# Antibody substitutions against an actinomycete helix-hairpin-helix protein

The binder covers a patch on a helix-hairpin-helix protein from Actinomycetes: an alanine-rich helix near the end of the chain, a neighbouring loop and several charged side chains around them. It is an antibody Fv, with heavy and light variable domains. Nothing here was measured; the structures and all effects on binding are computed predictions.

Target sequence: MGTTGLAGPAPSRLTQRTGTDRTELPDRLGKPALRALAQAGISDLDAVAGHSRTELSALHGVGPRAIGILAELLAADGRDFRS

Starting design: VH: QVQLVQSGAEVKKPGSSVKVSCKASGGTFELSAIIWVRQAPGQGLEWMGRIGLFTLRTNYAQKFQGRVTITADKSTTTAYMELSSLRSEDTAVYYCARFVYRGGANAFEDWGQGTLVTVSS VL: DIQMTQSPSTLSASVGDRVTITCRASQSVDLLLAWYQQKPGKAPKLLIYKSDILQSGVPSRFSGSGSGTEFTLTISSLQPDDFATYYCQQDQQEPFTFGQGTKLEIK

In silico complex, binder last:
């Protein structure tokens, strides 16, 4: 991935350098939660918003603490889990 | 306790731009958001927009879409609001506030001191 | 946008009175309603969030109630420090709109 997307007329440095389309998940979630989410194909907050709280809670390694952090991140983005 | 310190008052001419800063200290910056609210003299509170501090994504009230830009710098824990094409109606006190998601609700418990922006011809 | 309407616009009361301020939303906001106090020249101060949860450090004479579209803020025994302007705000959906305010004045 690296810098290969830099070449085109893609989103300017103005917007994409301060906010990425794929916002990685914070280390604060802990390794078990990050691994479980990654194994389910959930690598950023946009993907998290595509799932319900129940679906994510069912993943082994995603406990109440991790769900709470994801809820905070979604709320800060003006979003919620899928209903 | 979280403290939000805003930049000082400004006097601007119509057609110009203003950029107000909001420096946060204390608390966890990354998991929250900064909102911007303004209050014209003798009037109520008007929500302008929000920036999520982890994603740096924004949402603006439609009234300000195209004129407002909200940004943040994680390294200095500072948010910025820039309003362009100023008019006399933009004379107001501009506040930043930090919210915390608590019990399924957004709580706006920390507010900056406010920044008076006066637009005079 | 969700419109928030407060009543009354101005309320005159004496120290010791019980006062009630109402807030109506143009559509349901469930429990996602906050109340703020603002004094002249000062930033708003959060009193209550999620309809009835008292913010830390706020005196227990303040209380909130309501759900859906109708909400109330009650001050059980008015103190001199309570003369201010009060705003409701919904946080169900952005823009997180405010009521127009209720000015509480000394009678």
């Amino acid at each position: 991935m690296g810098t290969t997307g830099l070449a085109g007329p893609a989103p300017s440095r103005l917007t994409q350098r301060t906010g990425t389309d794929r916002t990685e998940l914070p280390d604060r979630l802990g390794k078990p939660a990050l691994r479980a989410l990654a194994q389910a194909g959930i690598s950023d907050l946009d993907a998290v918003a595509g799932h319900s709280r129940t679906e994510l809670s069912a993943l082994h390694g995603v406990g109440p603490r991790a769900i709470g952090i994801l809820a905070e991140l979604l709320a800060a983005d003006g979003r919620d889990f899928r209903s | 306790q979280v403290q939000l310190v805003q930049s000082g008052a400004e006097v601007k001419k119509p057609g110009s731009s203003v950029k107000v800063s909001c420096k946060a200290s204390g608390g966890t910056f990354e998991l929250s958001a900064i909102i911007w609210v303004r209050q014209a003299p003798g009037q109520g509170l008007e929500w302008m927009g929000r920036i999520g501090l982890f994603t740096l994504r924004t949402n603006y009230a439609q009234k300000f879409q195209g004129r407002v830009t909200i940004t943040a710098d994680k390294s200095t824990t500072t948010a910025y609001m820039e309003l362009s094409s100023l008019r006399s109606e933009d004379t107001a006190v501009y506040y930043c506030a930090r919210f915390v998601y608590r019990g399924g609700a957004n709580a706006f418990e920390d507010w900056g001191q406010g920044t008076l922006v006066t637009v005079s011809s | 946008d969700i419109q928030m309407t407060q009543s009354p616009s101005t309320l005159s009361a004496s120290v010791g009175d019980r006062v009630t301020i109402t807030c109506r939303a143009s559509q349901s906001v469930d429990l996602l309603l906050a109340w703020y106090q603002q004094k002249p020249g000062k930033a708003p101060k959060l009193l209550i969030y999620k309809s009835d949860i008292l913010q830390s450090g706020v005196p227990s004479r303040f209380s909130g109630s309501g759900s859906g579209t109708e909400f109330t803020l009650t001050i059980s025994s008015l103190q001199p420090d309570d003369f201010a302007t009060y705003y409701c705000q919904q946080d169900q959906q952005e823009p997180f709109t405010f009521g127009q305010g209720t000015k509480l004045e000394i009678k």

Residues are numbered sequentially along each chain, rather than by an antibody convention. Each variant is made from the running best and compared with it, beginning with the starting design.

## Variant 1: heavy Thr28Lys, Ser32Tyr, Leu56Ile and Arg57His

What do these substitutions do to binding?

Result: They are predicted to weaken it greatly. Heavy Arg57, in CDR-H2, forms salt bridges with target Asp46 and Asp77, which a shorter, mostly neutral histidine would struggle to keep. Heavy Lys28 also puts positive charge near target Arg28. The variant has no reliable placement on the target, so these explanations are inferences. The starting design stays.

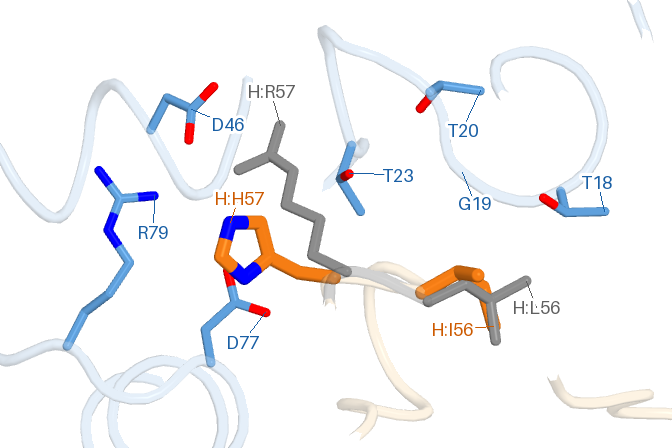
Heavy Arg57His and Leu56Ile overlaid on the earlier pose near target Asp46, Asp77 and Arg79, with old side chains gray, new ones orange and target residues blue. Each close-up shows one of several predicted models, with close polar atoms joined by dashes; a bond that most other predictions lack is treated as absent in the text.

## Variant 2: heavy Leu31Asp, Ala33Ile, Gly52Val and Thr55Leu

Could these substitutions weaken the interaction with the target?

Result: Yes, a large loss is predicted, and the binding position becomes uncertain. Heavy Leu31, in CDR-H1, rests against target Arg28 and Leu73, while heavy Thr55 hydrogen-bonds to target Asp77. The replacements remove a hydrophobic side chain and a hydroxyl. Larger residues at heavy 33 and 52 may also crowd target Ala76.

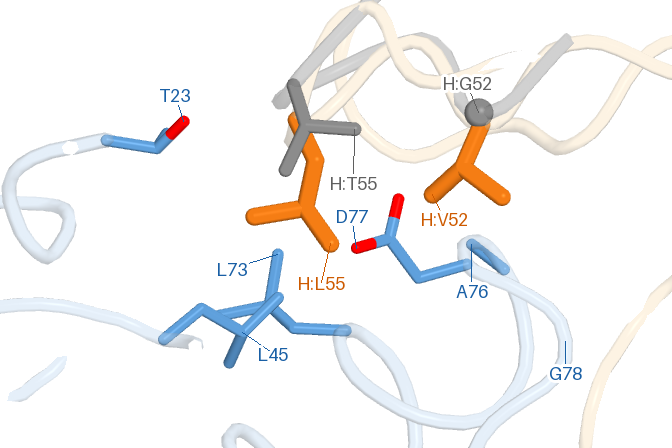
Heavy Thr55Leu and Gly52Val overlaid on the earlier pose near target Thr23, Ala76 and Asp77.

## Variant 3: heavy Ser32Arg, Gly52Lys, Thr55Tyr and Phe99Ile

Do these substitutions strengthen the binder's hold on the target?

Result: No, predicted binding gets much weaker, with no dependable pose. Heavy Ser32 and Gly52 only graze target Ala76, but light contact need not mean spare room for long, charged side chains. Tyrosine at heavy 55 keeps a hydroxyl, though probably too far out to copy threonine's bond to target Asp77.

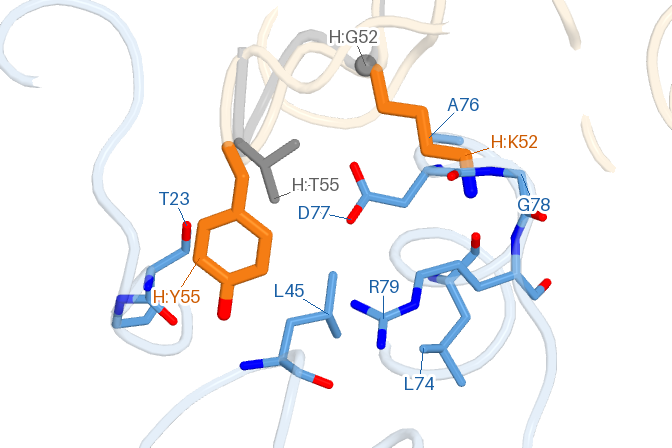
Heavy Thr55Tyr and Gly52Lys overlaid on the earlier pose near target Thr23, Ala76 and Asp77.

## Variant 4: heavy Leu31Val, Gly52Leu, Phe54Ile and Phe99Leu

Is this a worse binder than the running best?

Result: Yes, it is expected to bind far worse and cannot be placed confidently. Heavy Phe54, in CDR-H2, lies against the target loop from Thr23 to Pro26 and against target Leu73. Isoleucine may not fill the space of that flat ring. All four new residues are hydrophobic, so hydrophobicity alone seems insufficient.

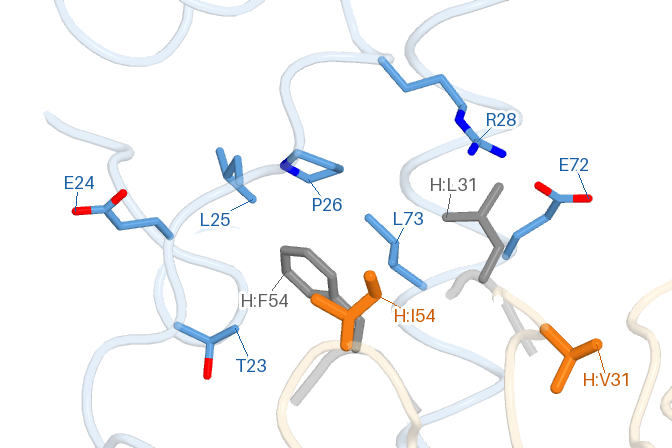
Heavy Phe54Ile and Leu31Val overlaid on the earlier pose near target Pro26, Arg28 and Leu73.

## Variant 5: heavy Leu31Met, Gly52Arg, Phe54Tyr and Leu56Phe

How does this variant compare with the running best in binding?

Result: It is predicted to bind much worse, without settling on a clear pose. Tyrosine preserves the ring at heavy 54 but adds a hydroxyl that needs room and a partner. Arginine at heavy 52 adds considerable bulk near target Ala76. Either could be responsible, as could the accompanying changes.

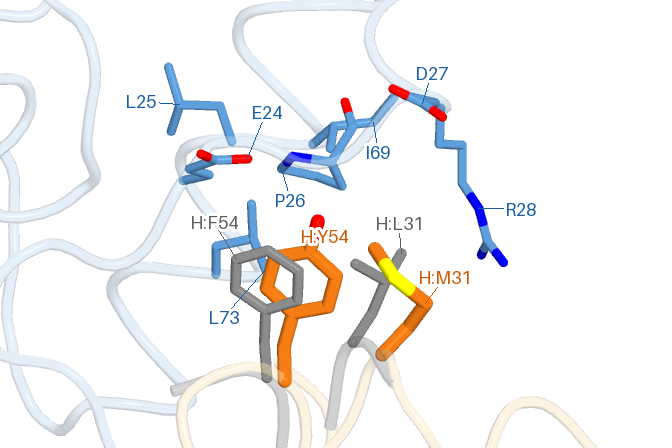
Heavy Phe54Tyr and Leu31Met overlaid on the earlier pose near target Leu25, Pro26, Arg28 and Leu73.

## Variant 6: heavy Ser32Gly, Arg50Tyr, Phe54His and Phe99Ile

What effect does this combination have on binding?

Result: It sharply weakens predicted binding and leaves the pose unresolved. Heavy Arg50, in CDR-H2, lies against target Asp77 and hydrogen-bonds to its backbone, a geometry tyrosine is unlikely to reproduce. Histidine also offers a smaller, more polar ring at heavy 54. Two established contacts are thus put at risk together.

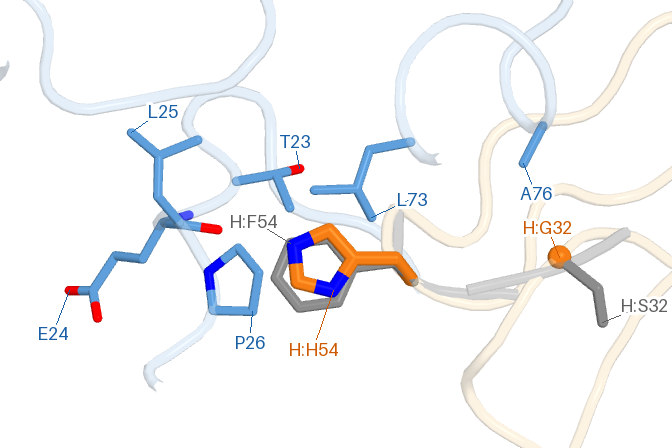
Heavy Phe54His and Ser32Gly overlaid on the earlier pose near target Pro26, Leu73 and Ala76.

## Variant 7: heavy Thr28Ser, Arg50Pro, Gly52Arg and Tyr101Asp

Could this combination weaken the interaction?

Result: Yes, it likely weakens it greatly, and no trustworthy pose emerges. Proline cannot donate the hydrogen bond of heavy Arg50 and may distort the strand. Heavy Tyr101, in CDR-H3, covers target Ala71, Glu72 and Ala75; aspartate would cover less and bring a like charge toward that glutamate.

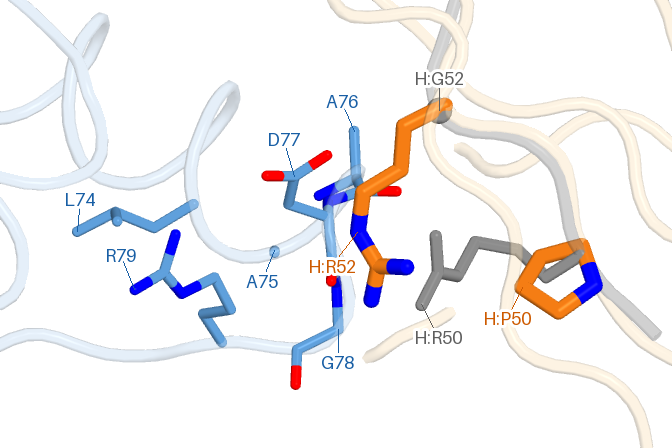
Heavy Gly52Arg and Arg50Pro overlaid on the earlier pose near target Ala76, Asp77 and Gly78.

## Variant 8: heavy Ser32Gly, Gly52Pro, Tyr101Ile and Asn106Ser

Does this set tighten the binder's grip?

Result: No, the model predicts much weaker binding and is unsure where the binder sits. Proline at heavy 52 replaces the most flexible residue with the most constrained, possibly reshaping CDR-H2 beside target Ala76. Isoleucine could plausibly cover the target helix from heavy 101, but its own effect cannot be separated. The starting design remains the running best.

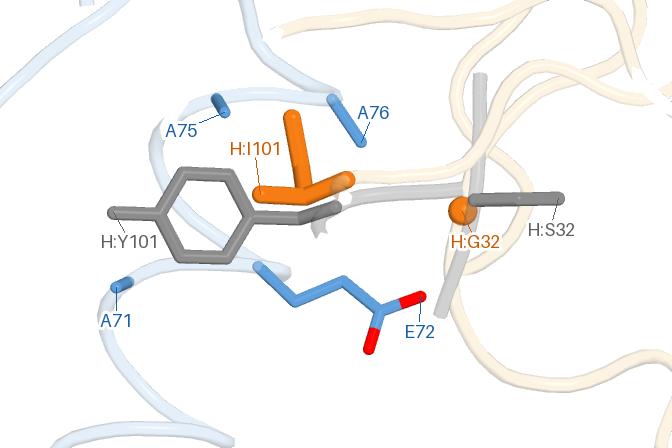
Heavy Tyr101Ile and Ser32Gly with target Ala71, Glu72, Ala75 and Ala76.

## Variant 9: heavy Tyr101Arg

Is the binder worse than the running best after Tyr101Arg?

Result: No, it is predicted to bind better. Arginine keeps tyrosine's contacts with target Ala71, Glu72 and Ala75 and adds a salt bridge to target Asp80. Heavy Leu31 also gains contact with target Ile69. The likely advantage is that arginine's carbon chain still covers the helix while its tip reaches an acid. This variant becomes the running best.

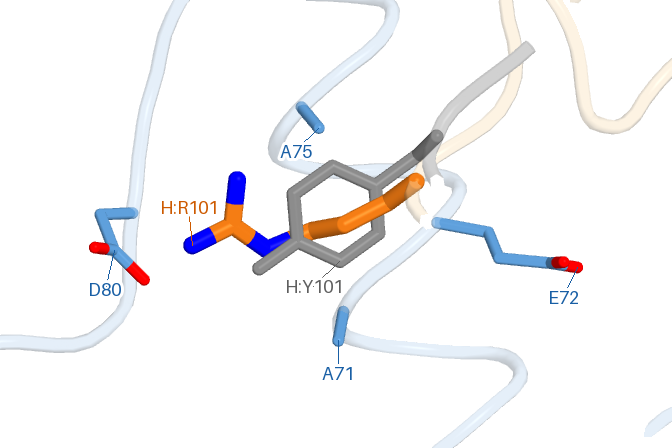
Heavy Tyr101Arg with target Ala71, Glu72, Ala75 and Asp80.

## Variant 10: heavy Thr28Gly, Leu31Met, Ala33Gly and Arg57His

Following these substitutions, how does binding compare with the running best?

Result: It is predicted to be far worse. Heavy Gly28 loses steady contact with target Arg28. Heavy Met31 keeps that arginine but loses target Ile69 and Leu73, and heavy Gly33 only brushes target Ala76. Heavy His57 hydrogen-bonds to target Asp77 but gives up both salt bridges. Less positive charge near target Arg22 and Arg79, and a new contact between heavy Arg50 and target Ala76, apparently do not compensate.

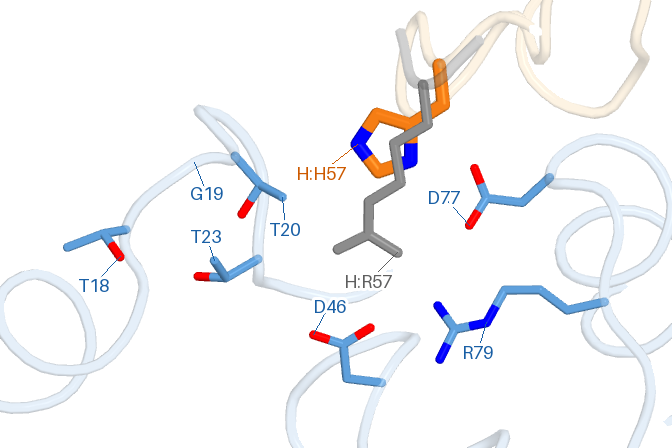
Heavy Arg57His with target Asp46, Asp77 and Arg79.

## Variant 11: heavy Ser32Thr, Arg50Val, Phe54Leu and Arg57Asn

What do these four changes do to binding?

Result: They are expected to weaken it severely, leaving no convincing pose. In the running best, heavy Arg50 bonds to the backbone of target Ala76, and heavy Arg57 pairs with target Asp46 and Asp77. Shorter, neutral residues probably cannot replace them, and the ring at heavy 54 is removed as well.

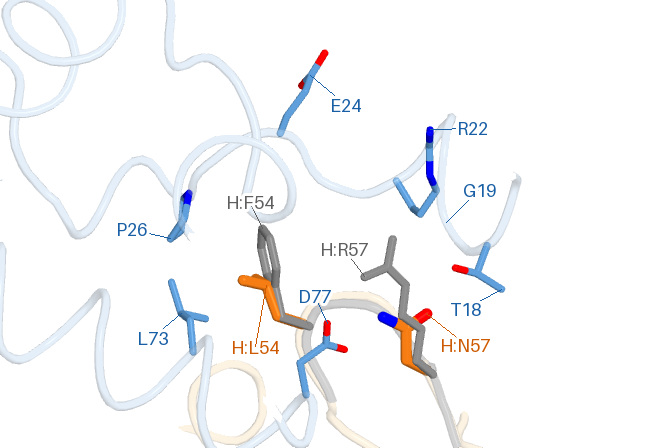
Heavy Arg57Asn and Phe54Leu overlaid on the earlier pose near target Arg22, Pro26, Leu73 and Asp77.

## Variant 12: heavy Phe54Asp, Leu56Gly and Arg101Leu, with light Asp91Glu

Might these substitutions weaken the interaction?

Result: Yes, a steep loss is predicted, and the pose is uncertain. Aspartate at heavy 54 would put a charge against target Leu25, Pro26 and Leu73, a plausible cause. Leucine at heavy 101 cannot form a salt bridge, but its share of the loss is unknown. Heavy Leu56 and light Asp91 have no steady target contact to lose.

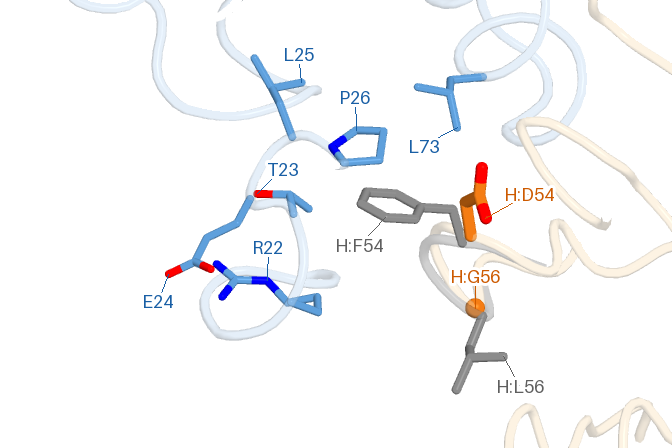
Heavy Phe54Asp and Leu56Gly overlaid on the earlier pose near target Leu25, Pro26 and Leu73.

## Variant 13: heavy Asn106His

Does Asn106His strengthen the binder's hold?

Result: No, predicted binding stays roughly where it was. Both side chains only skim target Ala75 from CDR-H3. The contact between heavy Leu31 and target Ile69 disappears at no evident cost, suggesting it is minor. The running best keeps asparagine.

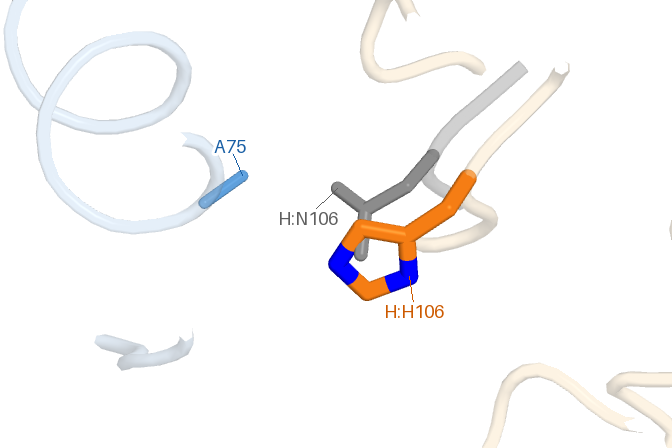
Heavy Asn106His beside target Ala75.

## Variant 14: heavy Phe54Ala

Does Phe54Ala make a worse binder than the running best?

Result: Yes, it is predicted to bind far worse. The ring's packing against target Thr23 to Pro26 and Leu73 gives way to faint contacts with target Thr23, Leu45 and Leu73. The pose shifts, and heavy Leu31 loses target Ile69. This lone substitution shows the importance of Phe54, which probably anchors the binder between the target's loop and helix.

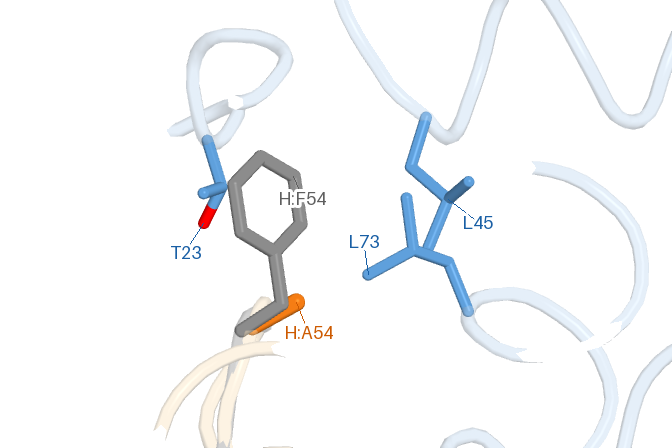
Heavy Phe54Ala near target Thr23, Leu45 and Leu73, with the earlier binder overlaid on the new pose.

## Variant 15: heavy Phe99Met

Following Phe99Met, how does the binder compare with the running best?

Result: It is predicted to bind comparably. Heavy Phe99, in CDR-H3, rests on target Ala75 and Ala76, whereas methionine meets them only lightly. This ring therefore seems dispensable, at least with another hydrophobic side chain in its place. The running best is unchanged.

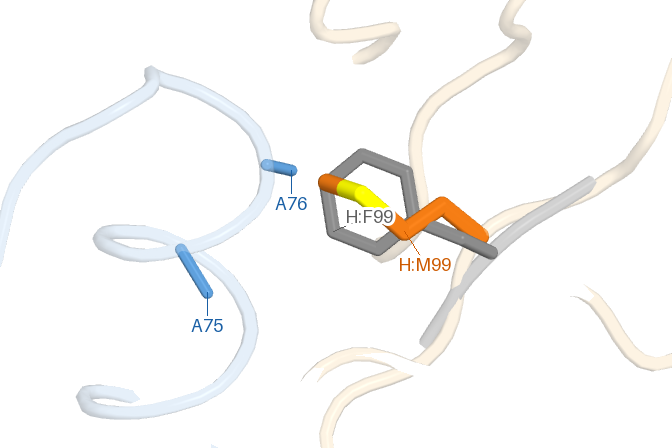
Heavy Phe99Met beside target Ala75 and Ala76.

## Variant 16: light Val29Ile

What does Val29Ile do to binding?

Result: Nothing notable; predicted binding holds steady. Neither residue at this CDR-L1 position makes steady contact with the target, so the extra carbon presumably has nothing to add to the interface. Valine stays.

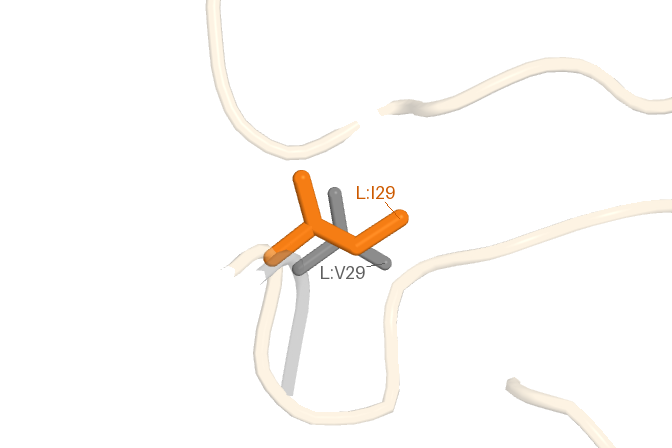
Light Val29Ile, with no target residue close enough to be drawn.

## Variant 17: heavy Thr28Asp, Thr55Ser, Phe99Met and Arg101Leu

Could this set weaken the interaction with the target?

Result: Unlikely; it is predicted to strengthen it. Heavy Asp28 turns a simple contact with target Arg28 into a salt bridge. Heavy Ser55 keeps the hydrogen bond to target Asp77 with less packing, and heavy Met99 again touches the helix lightly. Heavy Leu101 covers target Ala71, Glu72 and Ala75 but gives up the bridge to target Asp80.

Heavy Arg57 also loses its bridge to target Asp77, and heavy Leu31 its contact with target Ile69. The new charge pair at heavy 28 may outweigh these losses, but no variant isolates it. Leucine at heavy 101 is evidently tolerated, which points to other causes in variant 12. All four substitutions enter the running best.

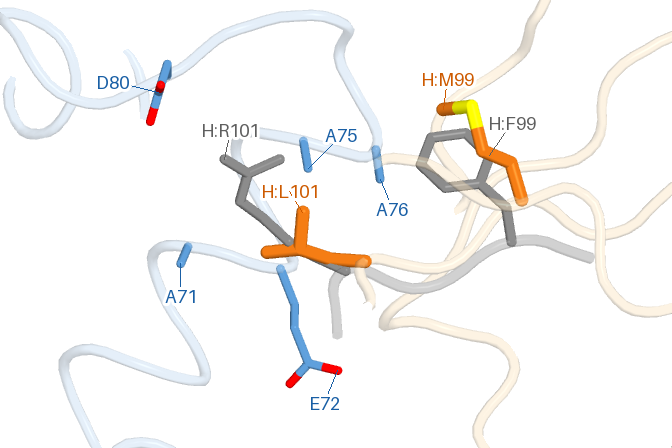
Heavy Arg101Leu and Phe99Met with target Ala71, Glu72, Ala75, Ala76 and Asp80.

## Variant 18: heavy Leu31Phe, Ile51Thr, Leu56Val and Asn106Ala

Do these changes strengthen the binder's hold?

Result: No, predicted binding is much weaker, with no reliable placement. Heavy Leu31 now sits against target Arg28, Glu72 and Leu73, where phenylalanine may fit poorly. The other three positions have little or no target contact, although threonine at heavy 51 could disturb the support for CDR-H2. The running best stays.

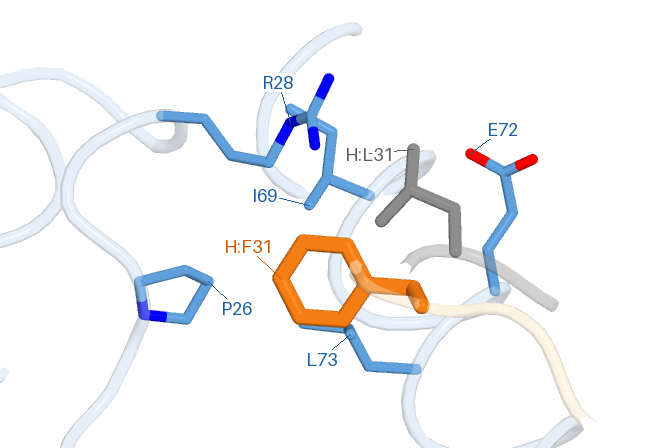
Heavy Leu31Phe overlaid on the earlier pose near target Arg28, Glu72 and Leu73.

## The final design

Variant 17 is the best overall. It differs from the start by heavy Thr28Asp, Thr55Ser, Phe99Met and Tyr101Leu, has a confidently modelled interface and is predicted to bind far better.

Final design: VH: QVQLVQSGAEVKKPGSSVKVSCKASGGDFELSAIIWVRQAPGQGLEWMGRIGLFSLRTNYAQKFQGRVTITADKSTTTAYMELSSLRSEDTAVYYCARMVLRGGANAFEDWGQGTLVTVSS VL: DIQMTQSPSTLSASVGDRVTITCRASQSVDLLLAWYQQKPGKAPKLLIYKSDILQSGVPSRFSGSGSGTEFTLTISSLQPDDFATYYCQQDQQEPFTFGQGTKLEIK

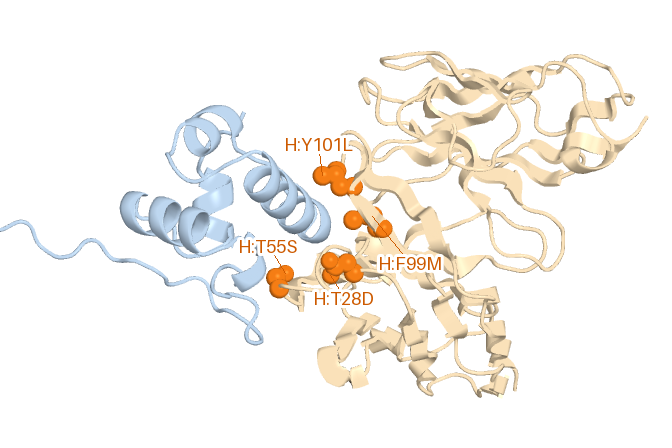
The final complex, with the target pale blue, the binder pale orange and side chains that differ from the start shown as orange spheres.

## What this target wants from a binder

The predictions favor an interface carried by the heavy chain, with the clearest evidence for phenylalanine at heavy 54, between the target's Thr23 to Pro26 loop and Leu73. Leucine at heavy 31 and alanine at heavy 33 extend the packing along the target helix. Heavy 101 suits a side chain that covers target Ala71, Glu72 and Ala75, such as leucine or arginine, while heavy 99 accepts phenylalanine or methionine.

Around this packing, the predictions favor matched polar groups: aspartate at heavy 28 for target Arg28, a small hydroxyl side chain at heavy 55 for target Asp77, arginine at heavy 50 for the backbone of target Ala76 and Asp77, and arginine at heavy 57 for target Asp46 and the backbone of target Asp21.

Above all, the predictions argue against stripping the ring from heavy 54. They also discourage enlarging heavy Gly52 or replacing heavy Leu31, Arg50 or Arg57. Every variant doing so fares far worse, but each carries other substitutions too, so those cautions are less certain.